The target was the replication-associated protein RepA from Streptococcus.

Target sequence: MDYCDDYYYYLPKALLFEEEYRDLSPYAIIFYILLLSKKEEAVEMGWVDDDGEIYLAYTREELAGMFGFSTSRITNLKYRLQIADLITVYKHNPLLHQPDRIYVKEL

Starting antibody Fv, numbered sequentially along each chain: VH: QVQLQESGPGLVKPSQTLSLTCSFSGFSLSAPGTVAGWIRQPSGKGLEWLAHIYWRDSKRYNPSLKSRLTISKDTSKNQVSLKITSVTAADTAVYFCAHGDEDSGGYAYWGQGTLVTVSS VL: DIQMTQSTSSLSASVGDRVTITCRASQSINNILNWYQQKPGKAVKLLIYYADELQSGVPSRFSGSGSGTDYTLTISSLQQEDFATYFCQQARRYPLTFGQGTKLEIK

Backbone model:
């Protein structure tokens, strides 16, 4: 099932009703949906790892600008989504100054 | 401005139920993304997480004490409560309430703690 | 359960020293790690969340780093008020668990 089209984002009902997601705020749910929507753009950016998995490599500042949140809010939403197993974030390589890699689980 | 105040019995006899209440000010327990919880510390020992409750009433318990713990909240009073049944001397500790929100990970605000002693 | 180990229970240092406190998780916690400061008779204070994010109002001499299973808290120039016990805490999996603490004493 697609998670969006040109005019709509689709909200999986599980995010509202499953016990494992009841703790998520509306902002966390919206952030997750928006991250999902960026996966096609990520392929165009070449953000595919050696195992063929798509990742997002937007900086915290880029995500803040795109979504109208503060950088601290972005950090906390990443934290909350990881606890819910909806995303996995791997630290950047400090020697190369690369952005973190964000893997977004599809429901 | 966010303040948390624990209230407890001070002294509880073995086998009884320990009841704790945390009152919050400067913040609403119904605010989306909010979590409030309880942590304890026996004298001279480390911190032990007990339970927490989310703004939509989802609850998580430490499984080592799960059968004895009940966490609840009263949003109209802006309070969170914890009950521990069948207490023993091992439940003697300072009990802290704590709170987290969407602008920080973890427990950003803690109360001062309240000592509970289990003794005959 | 994820066990958190702070290998040093007590550490002595002088004002102005650089101090490093370590914490190891029994399995990968993917940076979902917090650092707390505890002083006798005082409310516990969150210093660092998400391994390296400084909590609002915490002095910039505090910093966190690490990944996977190994994490550190660094105080770049120790001050008199930093005499306290420091705990790490993981939030990747329930139950939430703390390290046993590292007491920082003034030499």

All structures and outcomes were computational predictions, and none was measured in the laboratory.

In round 1, the binder with VH E102T+D103S was predicted to fall far short of the starting design, the first incumbent. VH E102 had hydrogen-bonded to target S25, rested against Y27 and made a backbone hydrogen bond to N76, while VH D103 had formed a salt bridge with target R73. The variant could not be placed reliably on the target, suggesting that short, neutral side chains were poor substitutes for this acidic pair in CDR-H3.

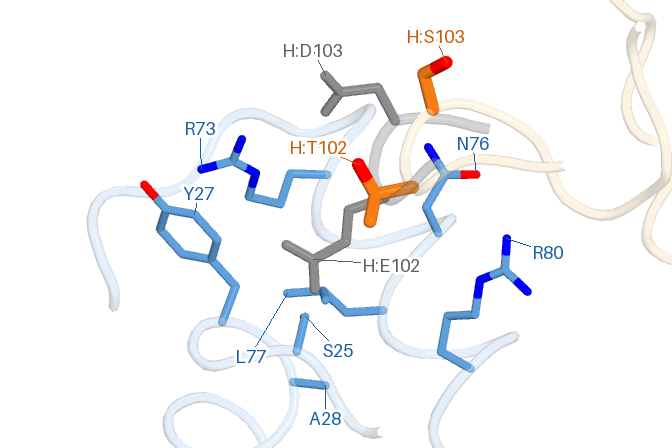
VH E102T+D103S is shown near target S25, Y27, R73 and N76, with old side chains in gray, new ones in orange and target residues in blue. Dashes in these pictures mark polar contacts in a single prediction; the text follows the consensus of the predictions, so the two can differ.

Round 2 tested VH E102M + VL I32F, which was expected to bind much more weakly than the incumbent. Methionine removed the carboxylate near target S25, and phenylalanine added bulk where VL I32 had nestled against target Y79, Q82 and I83. With no dependable model of the complex, neither change could be singled out.

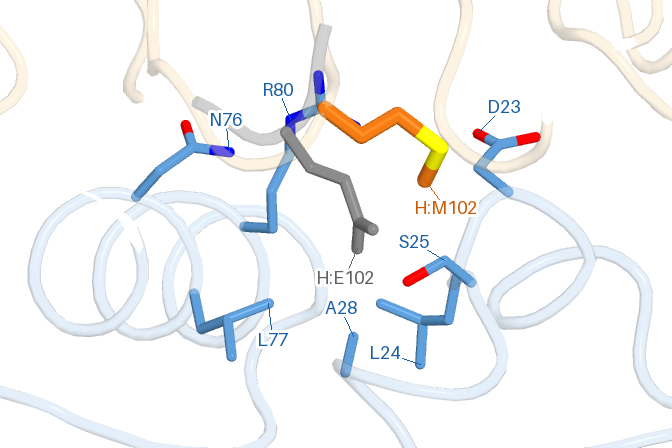
VH E102M is overlaid on the incumbent's pose near target S25, N76 and R80.

For VH P32L + VL N30T in round 3, predicted affinity was about level, and the incumbent stayed. In CDR-H1, leucine settled against target P26, which proline had only grazed. In CDR-L1, threonine gave up asparagine's hydrogen bonds to target Q82 and the V89 backbone. The gain and loss may have cancelled, or neither may have mattered much.

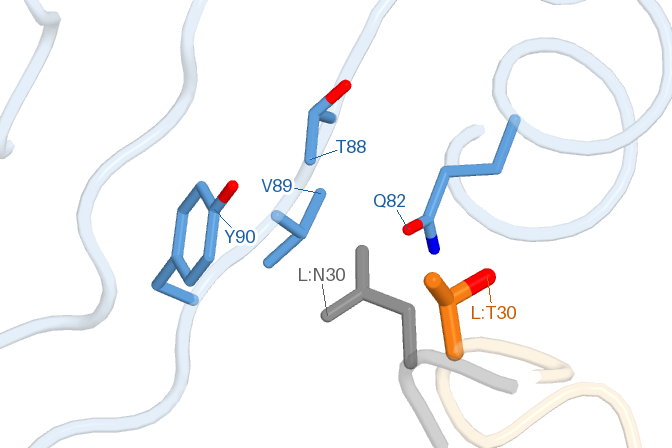
VL N30T is shown beside target Q82 and V89.

Round 4 set VH G33Y+E102L against the incumbent: predicted binding was far weaker. VH G33 had made a backbone hydrogen bond to target R80, and a tyrosine ring may have crowded that approach. Leucine at VH 102 could not supply a side-chain hydrogen bond to target S25. The variant's placement was too uncertain to check either explanation.

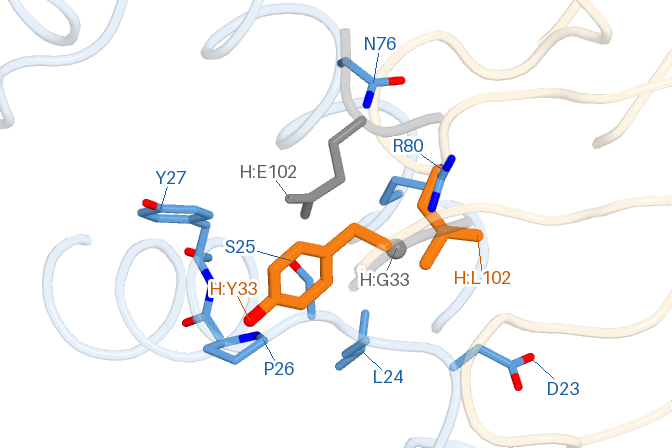
VH G33Y+E102L is overlaid on the incumbent's pose near target S25, Y27 and R80.

In round 5, the binder with VH D101K + VL R92K was predicted to underperform the incumbent. VH 101 lost its backbone hydrogen bonds to target N76 and R80, and VH G33 also let go of R80, perhaps because the new positive charge was unwelcome near that arginine. VL R92 had bonded to the target Q82 backbone and paired with D85, whereas lysine, despite its matching charge, merely brushed Q82.

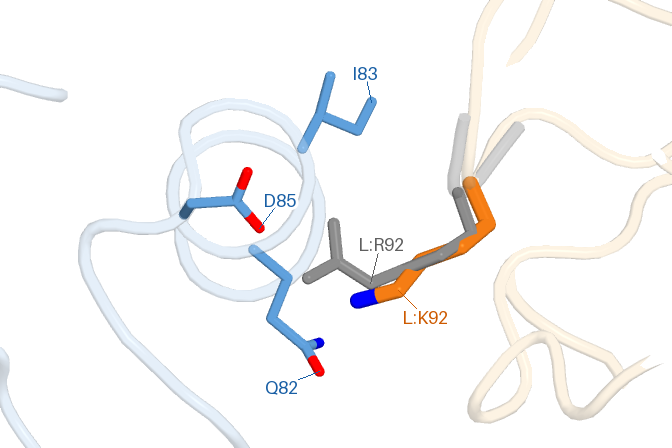
VL R92K is shown with target Q82, I83 and D85.

The round 6 variant, VH E102F + VL I32Y, was expected to bind far less tightly than the incumbent. Aromatic rings replaced both the glutamate bonded to target S25 and the isoleucine lying against target Y79, Q82 and I83. No trustworthy binding arrangement emerged, so lost polar contact and crowding remained only possible causes.

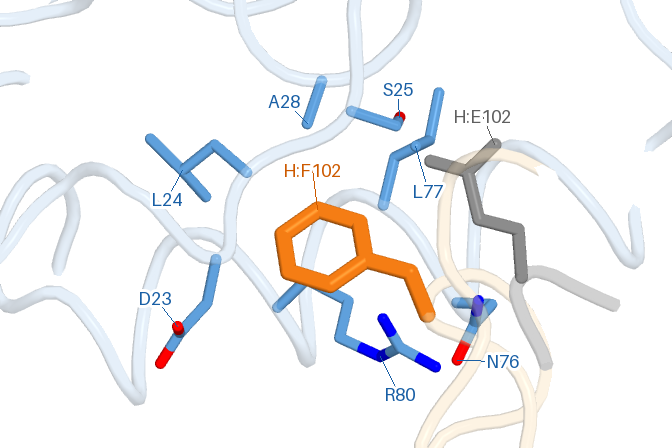
VH E102F is overlaid on the incumbent's pose near target S25, L77 and R80.

With VH Y54N+D101L in round 7, predicted affinity dropped far below the incumbent's. The changes removed a CDR-H2 ring that had leaned on target D23 and an aspartate whose backbone had bonded to target N76 and R80. A new side chain can disturb backbone bonds by reshaping a loop, but the model was too uncertain to show whether this happened.

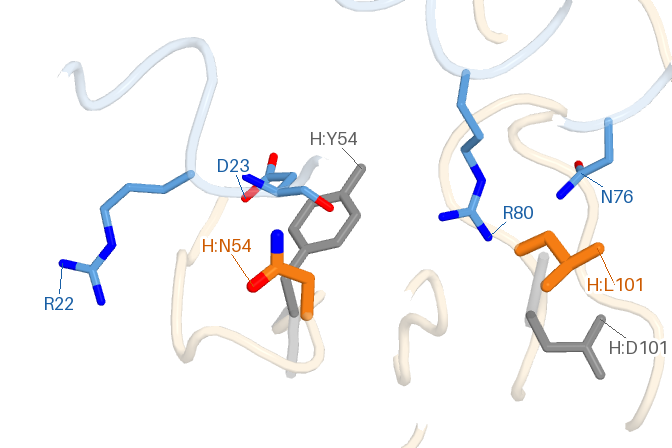
VH Y54N+D101L is overlaid on the incumbent's pose near target R22, D23, N76 and R80.

Round 8 compared VL Y50R+E53D with the incumbent: modelled binding was much weaker, with no well-defined complex. Both original CDR-L2 residues had touched target T75, with VL Y50 also hydrogen-bonded to target Q82 and VL E53 salt-bridged to target R60. Arginine may have been repelled by target R60 and K78, and the shorter aspartate may have lacked the reach for the bridge.

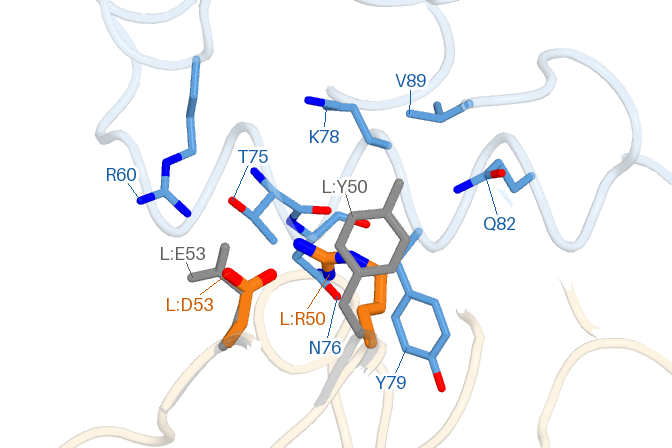
VL Y50R+E53D is overlaid on the incumbent's pose near target R60, T75, K78 and Q82.

In round 9, the binder with VH Y54L + VL I32A was predicted to trail the incumbent by a wide margin and could not be positioned with confidence. Leucine replaced the ring beside target D23, and alanine removed most of the side chain covering target Y79, Q82 and I83. Both larger and smaller residues at VL 32 had now fared poorly, consistent with a close fit, though always alongside another change.

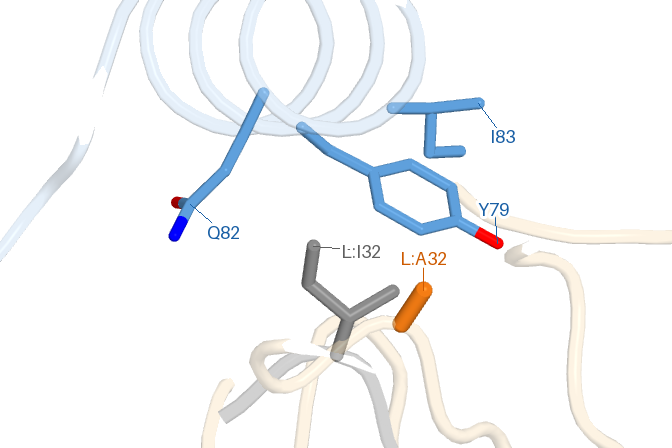
VL I32A is shown with target Y79, Q82 and I83.

Round 10 tested VH V35I+G106L, which was expected to bind far more tightly than the incumbent and replaced it. Isoleucine reached target R80, where valine had made no stable contact. Leucine traded glycine's backbone hydrogen bond to target Y79 for packing against that residue. Elsewhere, VH E102 met target L77, VH D103 gained a backbone hydrogen bond to target S72, and VL Y49 met target T75. Together, the larger nonpolar side chains probably filled spare room along the target helix.

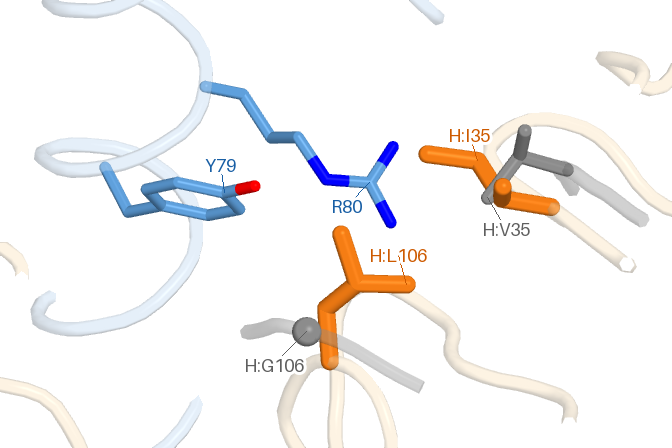
VH V35I+G106L is shown with target Y79 and R80.

For VH D101Y + VL A91E in round 11, predicted affinity was down from the new incumbent. VL A91 had simply touched target Y79, whereas glutamate hydrogen-bonded to it, formed a salt bridge with R80 and contacted I83. However, VH 101 lost its backbone bond to target R80, VH I35 and E102 stopped packing against R80, and VH E102 left target L77. The new contacts apparently did not repay those losses.

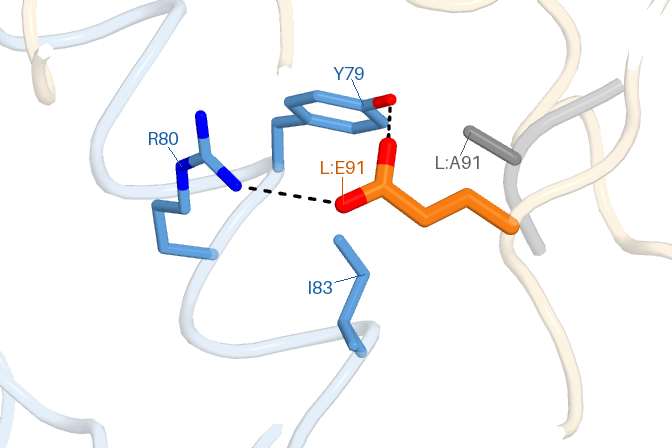
VL A91E is shown with target Y79, R80 and I83.

Round 12 set VH E102F + VL A91E against the incumbent: predicted binding was weaker. Phenylalanine lay against target S25, Y27 and R73 but lacked the hydrogen bonds to S25 and N76 and the salt bridge to R80 that VH E102 made in this incumbent. VL E91 again engaged target R80, and VH I35 again lost it, as did VH G33. This hinted that the long acid competed with VH for the arginine.

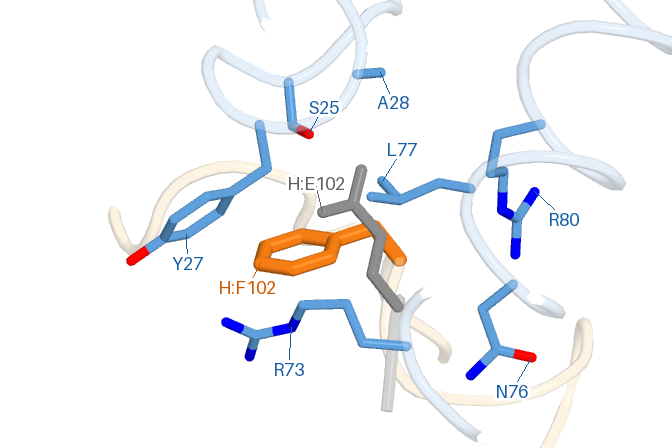
VH E102F is shown among target S25, Y27, R73 and R80.

In round 13, the binder with VH G105P+L106K was predicted to underperform the incumbent. Proline touched target I83 but gave up glycine's backbone hydrogen bond to N76, while lysine kept the contact with Y79. VH G33 and I35 disengaged from target R80, and VH R60 lost its salt bridge to target D23. A stiffer loop or an added positive charge could have shifted the fit.

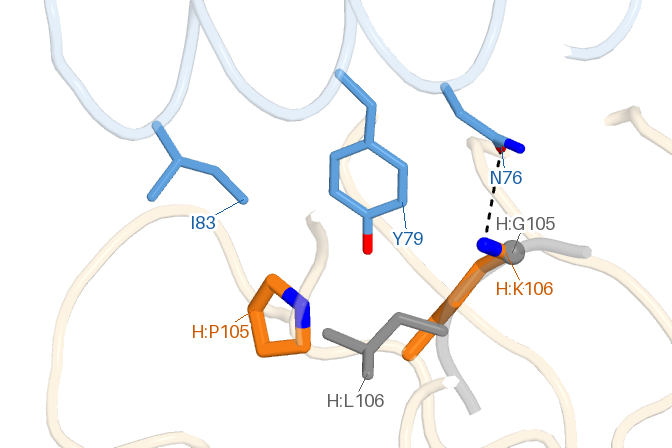
VH G105P+L106K is shown with target N76, Y79 and I83.

The round 14 variant, VH L106F + VL A91D, was expected to bind more tightly than the incumbent and succeeded it, retaining VH V35I. Phenylalanine lay against target R80 and I83 rather than Y79. That tyrosine kept its packing with VL 91, gained a hydrogen bond from the aspartate and also met VL Y50. This arrangement seemingly outweighed the loss of VH I35 and E102 packing against target R80 and of the bond from VH D103 to target S72, although neither change was tested alone.

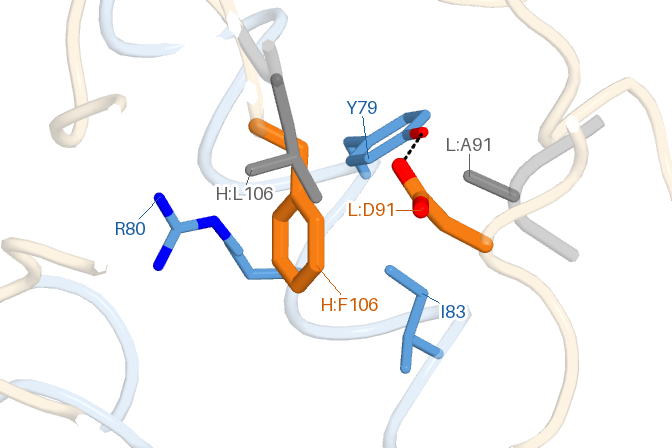
VH L106F + VL A91D is shown with target Y79, R80 and I83.

With VH E102Y+F106I in round 15, predicted affinity fell far below the incumbent's. Tyrosine contacted target Y27 and R73 and kept the backbone bond to N76, but lost the hydrogen bond to S25. Isoleucine only skimmed target Y79 and R80, and VL D91 no longer packed against Y79. New contacts from VH P32, W55 and R56 to target P26, D23 and R22, respectively, appeared insufficient to compensate.

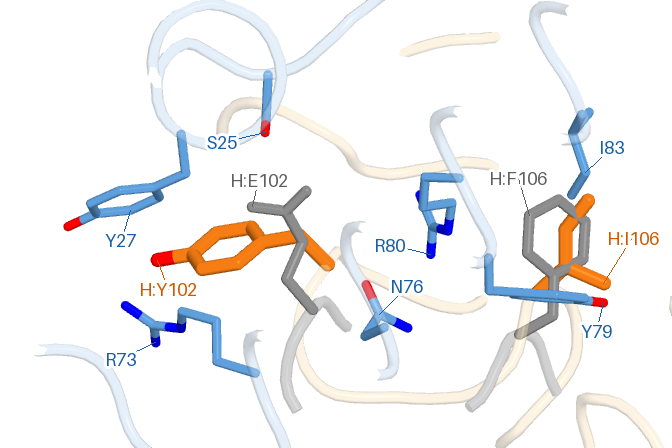
VH E102Y+F106I is shown with target S25, Y27, R73, Y79, R80 and I83.

The best design overall came from round 14 and carried VH V35I+G106F + VL A91D relative to the start. It was predicted to bind far better than the starting Fv, with a confidently modelled interface.

Final sequence: VH: QVQLQESGPGLVKPSQTLSLTCSFSGFSLSAPGTIAGWIRQPSGKGLEWLAHIYWRDSKRYNPSLKSRLTISKDTSKNQVSLKITSVTAADTAVYFCAHGDEDSGFYAYWGQGTLVTVSS VL: DIQMTQSTSSLSASVGDRVTITCRASQSINNILNWYQQKPGKAVKLLIYYADELQSGVPSRFSGSGSGTDYTLTISSLQQEDFATYFCQQDRRYPLTFGQGTKLEIK

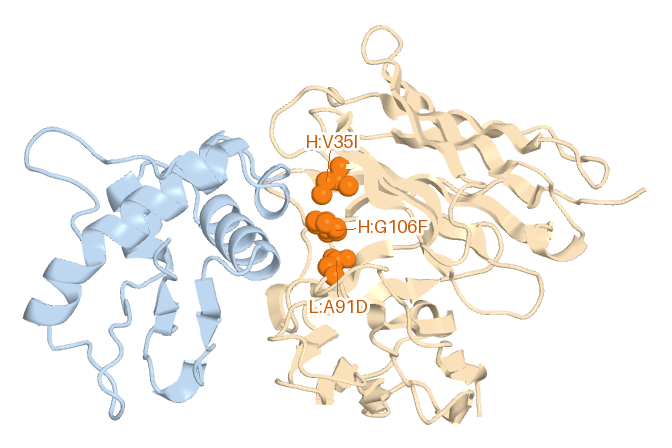
The final complex is shown with the target in pale blue, the binder in pale orange and side chains that differ from the start as orange spheres.

Taken together, the predictions favored close coverage of the target helix bearing Y79, R80 and I83. This came with leucine or phenylalanine at VH 106 alongside isoleucine at VH 35 and VL 32, and was best when the phenylalanine was paired with a short hydrogen-bond acceptor, aspartate, at VL 91. Around that patch, the favored designs kept the acidic VH D101, E102 and D103 facing target S25, R73, N76 and R80. They also kept tyrosines at VH 54 and VL 50, and salt bridges from VL E53 to target R60 and from VL R92 to target D85.

The predictions disfavored variants that replaced VH D101 or E102, resized VL I32, put bulk at VH 33 or proline at VH 105, used isoleucine at VH 106 or glutamate at VL 91, or added positive charge at VH 101, VH 106 or VL 50. Because all changes came in pairs, these single-position preferences remained inferences. The most consistent pattern was that added packing helped when the acidic stretch of CDR-H3 stayed intact.